# Nanobody design against the CRISPR-associated protein Cmr5

The target is the CRISPR type III-B/RAMP module-associated protein Cmr5 from Cyclobacteriaceae.

Target sequence: MNKRIEQMIPLAFSAVEESQGLVENGAISKQYNGYIASFGASVVLSGMLMSLIYNHRNSTDQHRVRSEKDKSPLFRALFQVVKQYRNDTASQSGDLLAYYQACTDKRLLKSQIMDAAVAIKLVVRTFKLVD

Starting nanobody, numbered sequentially along the chain: QVQLQESGGGLVQAGSSLRLACAATGSYYKFRVMGWYRQAPGKQRGMVAIISLDGNALYADSVKGRFTISRDNAKNTVYLQMNSLKPEDTATYYCHALGVVRINGPRKPFWYWGQGTQVTVSS

The predicted pose of the binder on its target:
Amino acid sequence: MNKRIEQMIPLAFSAVEESQGLVENGAISKQYNGYIASFGASVVLSGMLMSLIYNHRNSTDQHRVRSEKDKSPLFRALFQVVKQYRNDTASQSGDLLAYYQACTDKRLLKSQIMDAAVAIKLVVRTFKLVD
Amino acid sequence: QVQLQESGGGLVQAGSSLRLACAATGSYYKFRVMGWYRQAPGKQRGMVAIISLDGNALYADSVKGRFTISRDNAKNTVYLQMNSLKPEDTATYYCHALGVVRINGPRKPFWYWGQGTQVTVSS
């Protein structure tokens, strides 16, 4: 396991537990385990910007695909891990998409987002997963 | 101020067990995340096990099935039960806690570390 993922694991535990709607009654929906894996694959296939745009649209109540759960709890946790890892208290970005678009060093940020997604996936799998 | 105090290290033969404990003293709140890291000579400090306030735990692959992390939230204490010890487990073991606090702005992470306890496993 690379050092950045290891440093992110405690942050991911905190972020997953604090994100409203992600942990309910001590459990996490199996759909969120799938969504974090699908995000990782999407970045590999379609790149970071398009993956964030797609998941931002599915996380809003205006554009969410009706058969899927709201993804925003997952992406709030991901954003929190990335900001806390970077110790970025100055940013005014409201979500991870805006944060990525505003970043000048997109290559580093992309790798940090990917490692944070791995950390969140590992943490999510420690919870009871329910239908 | 927060202080993390480890105990339970020592010199043991391979195949033996040890139980490490770490108490957080001077804390004003319960830590949501506590855990154990270790560092062998010439290596970087690496994760051993992490546990959340609700008892969800993650282990390094090298210790899965042999080590068990637990916590006593009333005592603000984390434990590491180490069974079937191997010479490769020889390291300084560090207690860790993550605090996330708001100080006039966004919540910031604070990494808390103990002083370390030596575990030496002889063949």
């Amino acid at each position: 396991m690379n050092k950045r993922i290891e440093q992110m694991i405690p942050l991911a535990f905190s972020a997953v537990e604090e994100s409203q709607g992600l942990v309910e009654n001590g459990a996490i929906s199996k759909q969120y385990n799938g969504y974090i894996a699908s995000f990782g694959a999407s970045v590999v296939l379609s790149g970071m910007l398009m993956s964030l745009i797609y998941n931002h649209r599915n996380s809003t109540d205006q554009h969410r695909v009706r058969s899927e759960k709201d993804k925003s709890p997952l992406f709030r946790a991901l954003f929190q891990v990335v900001k806390q890892y970077r110790n970025d208290t100055a940013s005014q970005s409201g979500d991870l998409l805006a944060y990525y678009q505003a970043c000048t060093d997109k290559r580093l940020l992309k790798s940090q987002i990917m490692d944070a997604a791995v950390a969140i996936k590992l943490v999510v799998r420690t919870f009871k997963l329910v239908d | 101020q927060v202080q993390l105090q480890e105990s339970g290290g020592g010199l043991v033969q391979a195949g033996s067990s040890l139980r490490l404990a770490c108490a957080a003293t001077g804390s004003y709140y319960k830590f949501r995340v506590m855990g154990w890291y270790r560092q062998a000579p010439g290596k970087q400090r690496g994760m051993v096990a992490i546990i959340s306030l609700d008892g969800n735990a993650l282990y390094a692959d090298s210790v899965k099935g042999r080590f068990t992390i637990s916590r006593d939230n009333a005592k603000n204490t984390v434990y590491l039960q180490m069974n079937s010890l191997k010479p490769e487990d020889t390291a300084t073991y560090y207690c860790h806690a993550l605090g996330v606090v708001r100080i006039n702005g966004p919540r910031k992470p604070f990494w808390y570390w103990g002083q370390g306890t030596q575990v030496t496993v002889s063949s």

All structures and binding outcomes here are computed predictions, not experimental measurements.

## 1. R32G, S52M and L98A

With R32G, S52M and L98A, predicted affinity falls sharply against the starting design, which remains the baseline. In that design, Arg32 in CDR1 forms salt bridges with target Glu17 and Glu18. Ser52 in CDR2 rests against target Phe13 and hydrogen-bonds to Glu17, while Leu98 in CDR3 covers target Pro10 and Leu11. The candidate removes a charge, a hydroxyl and hydrophobic surface at once and has no reliable binding mode, so no single substitution can be blamed.

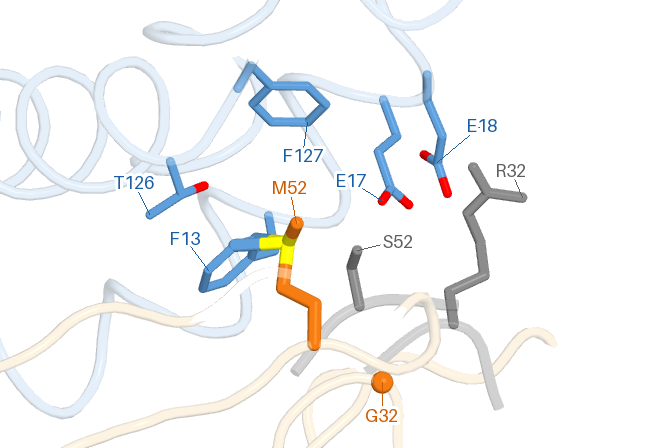
S52M and R32G near target Phe13, Glu17 and Glu18, with old side chains in gray, new ones in orange and target residues in blue. Only one of the repeated predictions is pictured each time, with dashes for its possible hydrogen bonds; some don't hold up in repeat predictions, and the text doesn't count them.

## 2. L58M and R107Q

The candidate carrying L58M and R107Q underperforms in silico and is dropped. Met58 in CDR2 keeps leucine's contacts with target Ile9, Phe13, Leu122 and Thr126, and adds Val123. In CDR3, neutral Gln107 only grazes target Glu18, where arginine makes a salt bridge. Losing that charge pair is the likelier cost.

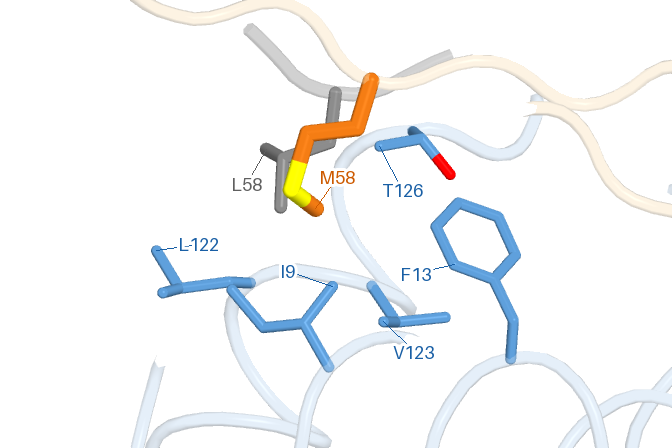
L58M among target Ile9, Phe13, Leu122, Val123 and Thr126.

## 3. A57T and R107K

A57T with R107K is expected to reduce affinity, so the baseline stands. Thr57 in CDR2 is about as peripheral as alanine, brushing target Phe13 and Thr126. Lys107 preserves the salt bridge to target Glu18, and framework Tyr37 gains a hydrogen bond to the backbone of target Glu6. These contacts do not explain the decline.

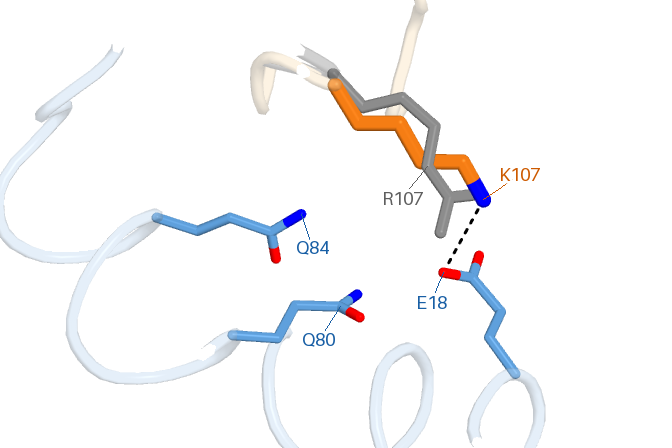
R107K beside target Glu18, Gln80 and Gln84.

## 4. R32T, N56Y and P106Q

Combining R32T, N56Y and P106Q makes predicted affinity fall steeply, and none is kept. Thr32 cannot reproduce arginine's salt bridges to target Glu17 and Glu18. The other substitutions replace residues that touch target loops: Asn56 in CDR2 at Phe127, and Pro106 in CDR3 at Thr89. The complex is too uncertain to show what the new side chains do.

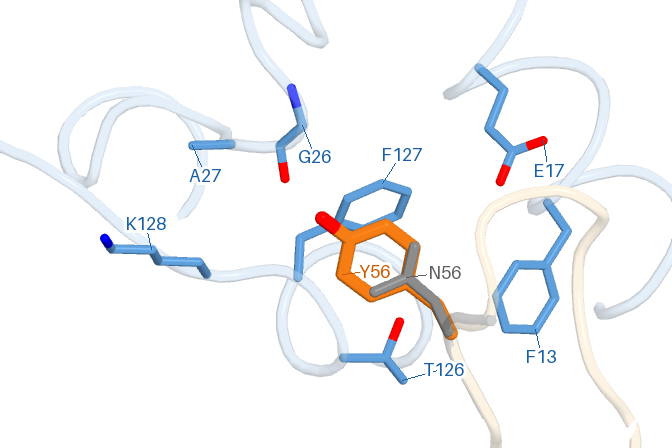
N56Y, laid onto the earlier design's pose, near target Phe13, Glu17, Thr126 and Phe127.

## 5. D54G and N56H

With D54G and N56H in CDR2, the candidate outperforms in silico and becomes the baseline. Asp54 places a negative charge close to target Glu17, and glycine removes it, leaving only a light contact. His56 keeps asparagine's contact with target Phe127 and adds a hydrogen bond to the backbone of Thr126. Relief of repulsion and the new bond could both contribute.

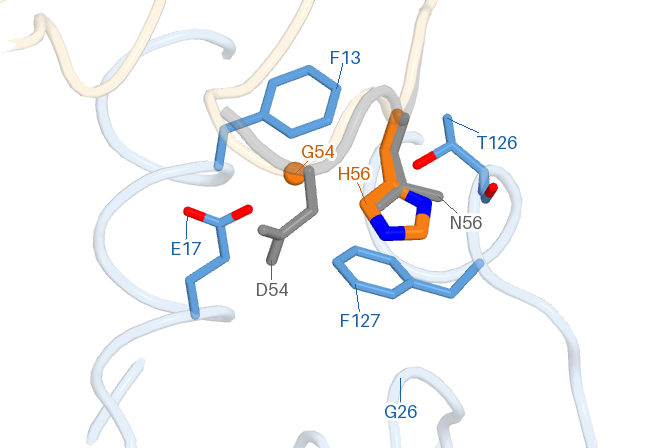
N56H and D54G with target Phe13, Glu17, Thr126 and Phe127.

## 6. R32S, S52N and K108A

Predicted affinity falls with R32S, S52N and K108A, which are discarded. Ser32 loses the salt bridge that the baseline's arginine makes with target Glu18, and Ala108 in CDR3 loses lysine's contact with target Thr89. Asn52 still touches target Phe13 and hydrogen-bonds to Glu17, so the two shortened side chains are the more plausible cause.

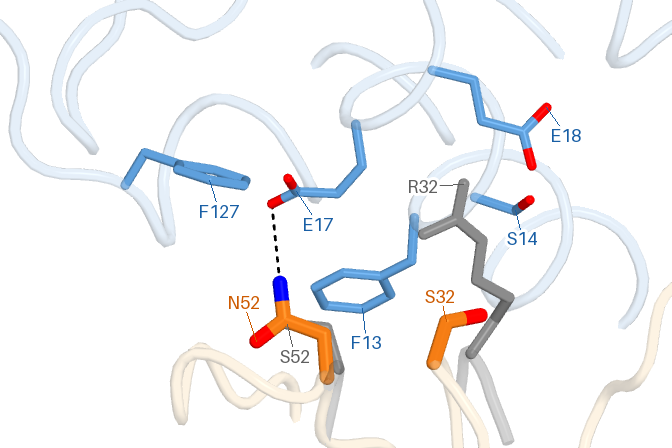
S52N and R32S near target Phe13, Ser14, Glu17 and Glu18.

## 7. S52L and R107L

The pair S52L and R107L underperforms badly in silico, leaving the baseline unchanged. Leucine can supply neither Ser52's hydrogen bond to target Glu17 nor Arg107's salt bridge to Glu18. No dependable complex emerges, perhaps because these acidic helix residues now face nonpolar side chains.

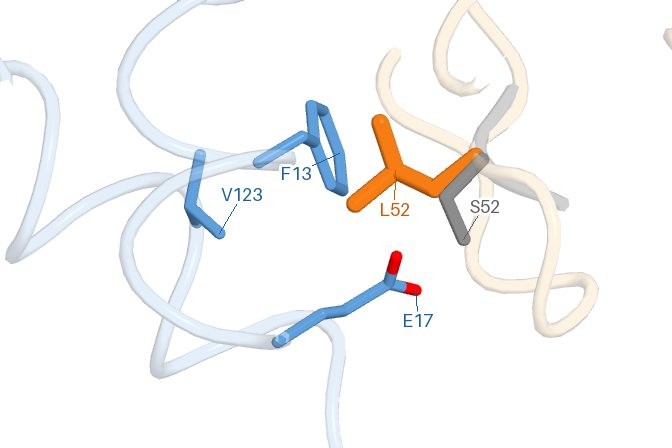
S52L, laid onto the earlier design's pose, beside target Phe13, Glu17 and Val123.

## 8. R32K, H96V and P106R

Together, R32K, H96V and P106R are expected to reduce affinity greatly and are not retained. Lys32 keeps a salt bridge to target Glu18 but lacks arginine's additional packing there. In CDR3, Val96 loses histidine's faint contact with target Pro10, and Arg106 only skims target Thr89. The binder's Arg107 also loses its bridge to Glu18, and its Trp111 leaves target Leu11. This suggests a disturbed CDR3, which a new bond from Tyr37 to the target's Glu6 backbone does not offset.

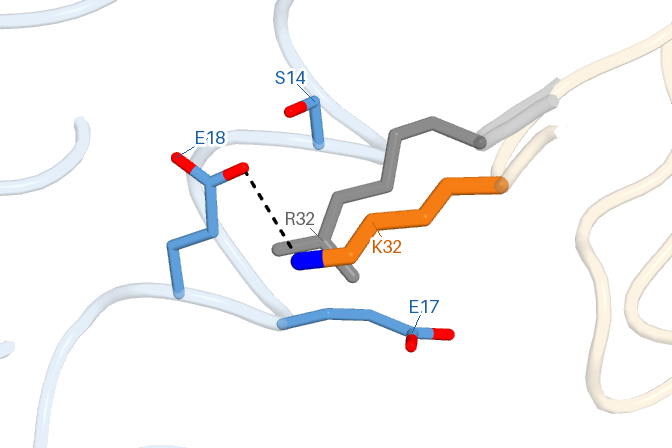
R32K beside target Ser14, Glu17 and Glu18.

## 9. S52T and H96W

S52T and H96W bring a large fall in predicted affinity, and the baseline stays. Threonine retains the hydroxyl that Ser52 offers target Glu17, but adds a branch next to Phe13. Tryptophan is much bulkier than His96, which lies at the fringe of target Pro10. Either might crowd the interface, but the binding mode is too uncertain to tell.

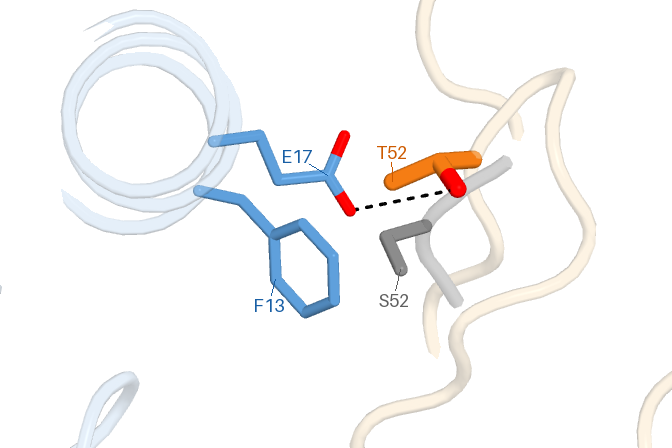
S52T next to target Phe13 and Glu17.

## 10. H56Y and R107H

A candidate with H56Y and R107H underperforms by a wide margin in silico and is set aside without a credible docked structure. Tyrosine replaces the imidazole that bonds to the target's Thr126 backbone and touches Phe127. His107, shorter than arginine and mostly neutral, is a poor salt-bridge partner for target Glu18. As in candidate 4, Tyr56 comes with the loss of an arginine, so its own effect is unclear.

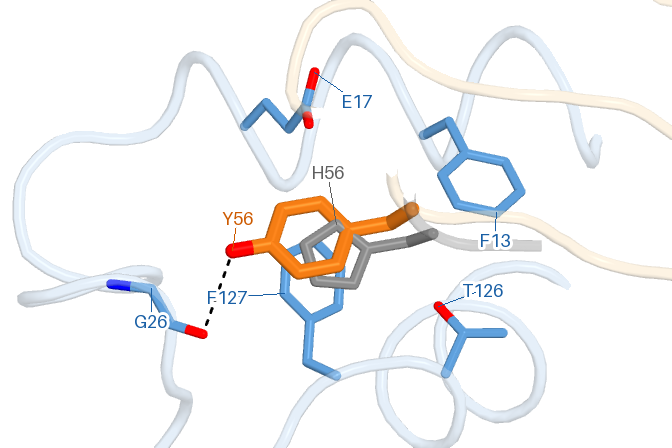
H56Y near target Phe13, Glu17, Thr126 and Phe127.

## 11. H56G and A57L

H56G plus A57L is expected to reduce affinity, and neither is carried forward. Gly56 gives up histidine's hydrogen bond to the target's Thr126 backbone and its contact with Phe127. Leu57, like alanine, merely brushes target Phe13 and Thr126. The extra bulk apparently does not make up for the missing ring next door.

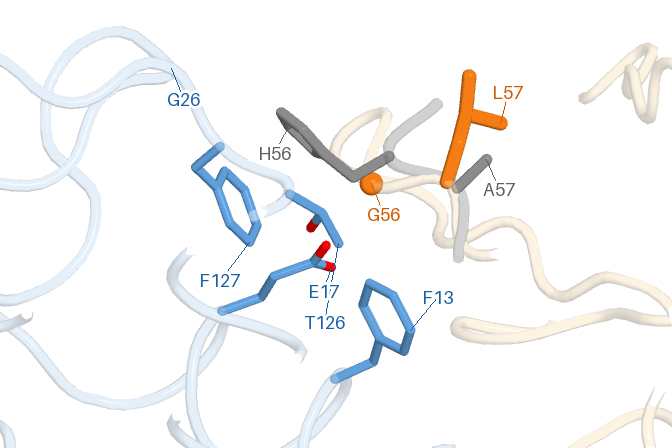
H56G and A57L with target Phe13, Glu17, Thr126 and Phe127.

## 12. R32Q, L53N and L98I

Under R32Q, L53N and L98I, predicted affinity falls markedly, so the baseline holds. Gln32 trades the salt bridge to target Glu18 for glancing contacts, while Asn53 in CDR2 stays as marginal to target Glu17 as leucine. Ile98 reaches target Pro10 but no longer Leu11, suggesting that shape matters as well as hydrophobicity. Although the binder's Ile50 gains target Ile9, framework Gln44 and Arg45 lose their contacts with target Lys3.

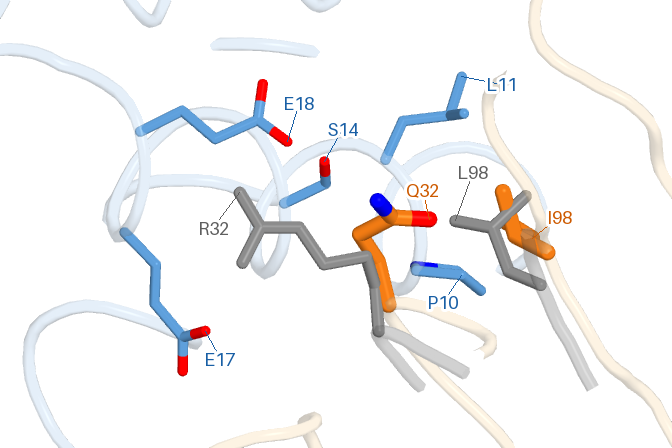
R32Q and L98I near target Pro10, Leu11, Ser14, Glu17 and Glu18.

## 13. V33I and S52R

The V33I and S52R candidate strongly underperforms in silico and is dropped. Val33 in CDR1 lies against target Pro10 and Phe13, and Ser52 also borders Phe13. Arginine could in principle pair with target Glu17, but no trustworthy complex forms in the prediction. Enlarging both residues may overfill the space around Phe13.

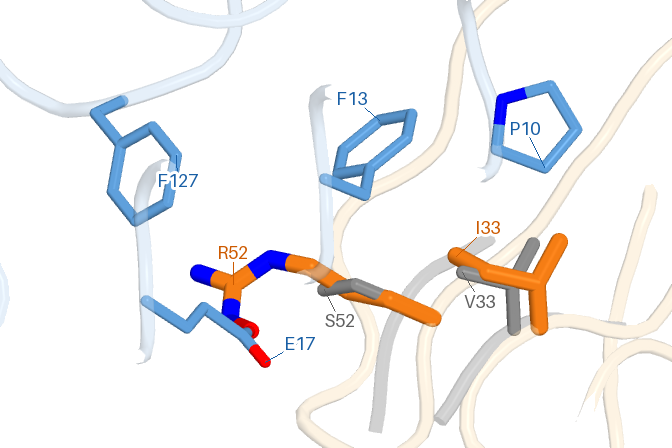
S52R and V33I around target Pro10, Phe13 and Glu17.

## 14. I50K and L53H

For I50K with L53H, predicted affinity falls a long way and the baseline is retained. Ile50 in CDR2 sits against target Phe13, whereas Leu53 hardly reaches target Glu17. The candidate's placement is unresolved, but putting a charged lysine on a hydrophobic patch is the more likely problem.

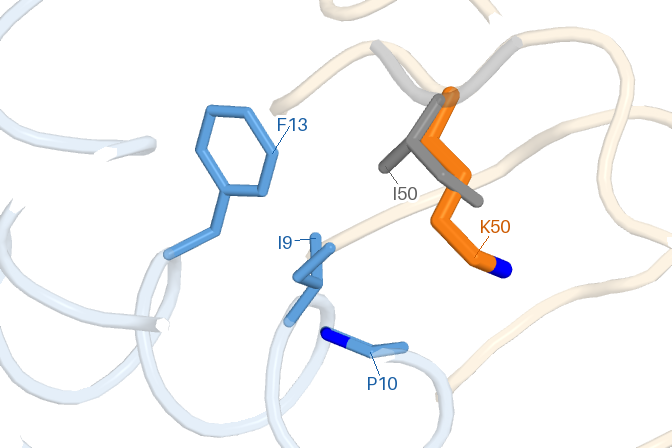
I50K facing target Ile9, Pro10 and Phe13.

## 15. R32Y, L58M and L98Q

R32Y, L58M and L98Q are expected to reduce affinity substantially and are not adopted. Tyr32 lies against target Ser14 and Glu18 but cannot form arginine's salt bridge. Polar Gln98 keeps target Pro10 and loses Leu11, while Met58 reproduces leucine's contacts. Elsewhere in the binder, Ile50 gains target Ile9, but Lys108 leaves target Thr89 and Trp111 leaves Pro10. The changes at 32 and 98 seem the likelier causes.

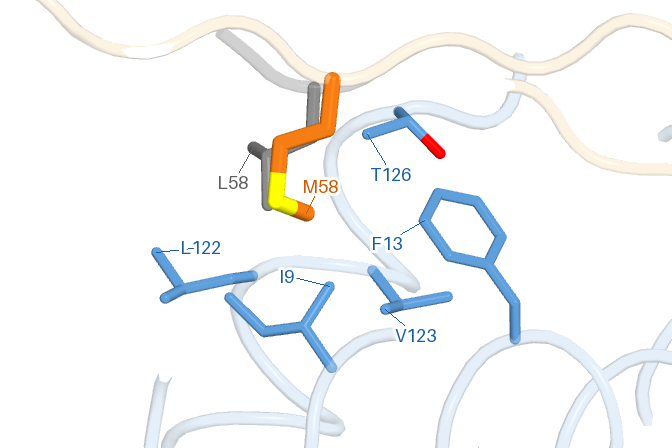
L58M against target Ile9, Phe13, Leu122, Val123 and Thr126.

## 16. I50Y, G55R and P106H

With I50Y, G55R and P106H, predicted affinity rises, making this the new baseline. Tyr50 lays its ring against target Ile9 and Pro10, whereas isoleucine touches Phe13. His106 keeps proline's contact with target Thr89 and adds a hydrogen bond to its backbone. Neighboring Arg107 gains a backbone hydrogen bond to target Gln84, though Lys108 leaves Thr89. Like glycine, Arg55 in CDR2 makes no lasting contact, so the gain probably comes from positions 50 and 106.

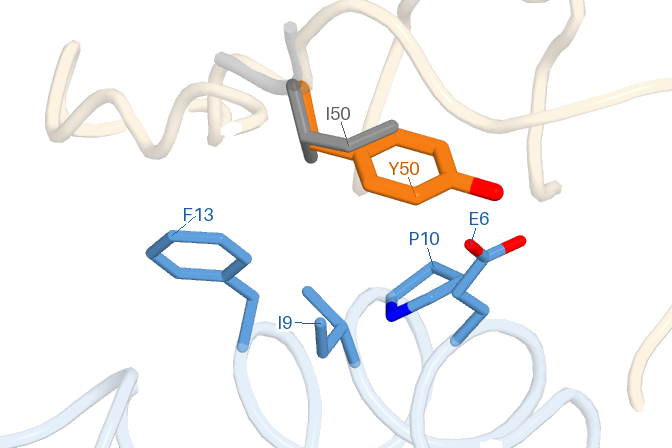
I50Y with target Glu6, Ile9, Pro10 and Phe13.

## 17. V100T and W111L

Carrying V100T and W111L in CDR3, the candidate underperforms in silico and is discarded. Trp111 spans target Pro10 and Leu11, but the smaller leucine only grazes Pro10. Thr100 loses valine's light contacts with target Ser14 and Gln84. Hydrogen bonds from the binder's Gly54, His106 and Arg107 to target Glu17, Thr89 and Gln84, respectively, also disappear. The large ring may help seat the wider interface.

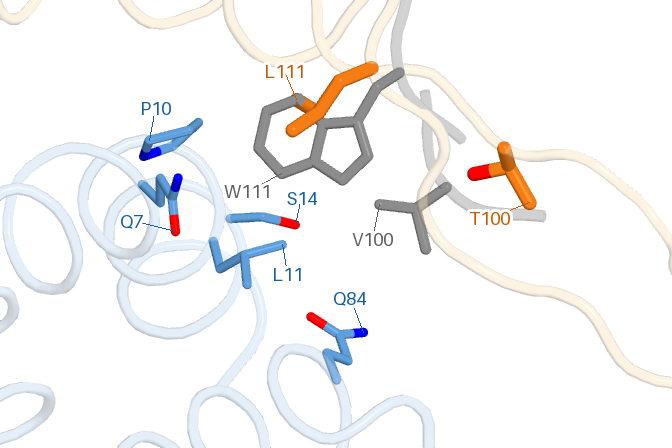
W111L and V100T near target Pro10, Leu11, Ser14 and Gln84.

## 18. V33A and R102G

V33A with R102G is expected to enhance affinity, and both join the baseline. Ala33 keeps target Pro10 but gives up valine's contact with Phe13. Position 102 in CDR3 makes no persistent contact as either arginine or glycine. The binder's Leu58 picks up target Ile9 as Tyr50 releases it, Lys108 regains target Thr89, and Pro109 loses target Leu11. A smaller residue at 33 may let the interface settle differently, but the contacts do not clearly explain the gain.

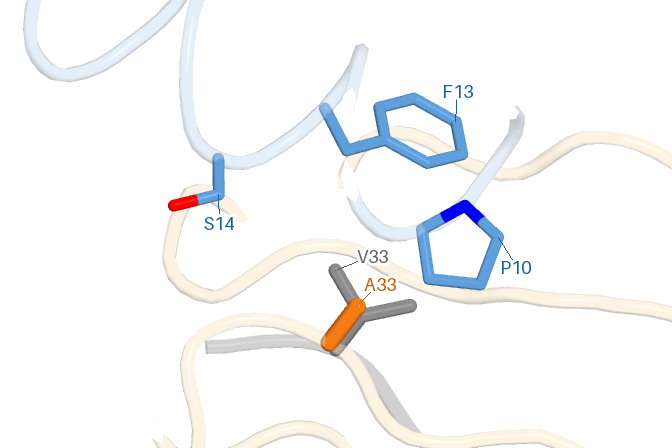
V33A beside target Pro10, Phe13 and Ser14.

## The final design

Candidate 18 is the best overall, carrying V33A, I50Y, D54G, G55R, N56H, R102G and P106H. It far outperforms the starting design in silico, and its interface is predicted with confidence.

Final sequence: QVQLQESGGGLVQAGSSLRLACAATGSYYKFRAMGWYRQAPGKQRGMVAYISLGRHALYADSVKGRFTISRDNAKNTVYLQMNSLKPEDTATYYCHALGVVGINGHRKPFWYWGQGTQVTVSS

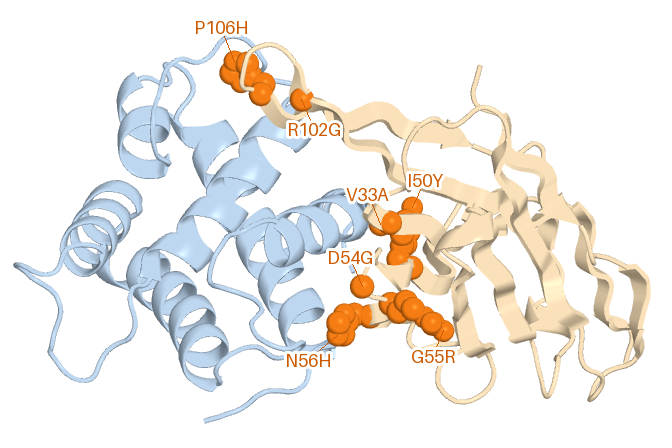
The whole final complex, with the target in pale blue, the binder in pale orange and side chains that differ from the start as orange spheres.

## What the predictions favor for Cmr5

Every candidate combines substitutions, so preferences at single positions are inferences. The predictions favor nonpolar and aromatic cover for the target's helical patch of Ile9, Pro10, Leu11 and Phe13. The binder supplies this through Tyr50, Leu58, Leu98 and Trp111, with a small Ala33. Alongside them, framework Tyr37, Arg45 and Met47 hold the target's Lys3 and Glu6 region.

Target Glu18 favors arginine at binder positions 32 and 107. Every candidate replacing either underperforms in silico, even with lysine. Target Glu17 is best served by a small, unbranched hydrogen-bonding Ser52 and by Gly54, which bonds through its backbone and brings no negative charge.

At the target's loops, the predictions favor binder His56 against Phe127, and His106 and Lys108 against Thr89. Histidine offers both a ring for contact and a way to bond to backbone, although the His56 bond to Thr126 is absent from the final model.

The changes to avoid are an acidic residue beside target Glu17, loss of either arginine at Glu18, and a charge on the hydrophobic patch. Added bulk at binder position 52 and reduced cover of target Pro10 and Leu11 from positions 98 and 111 are also disfavored.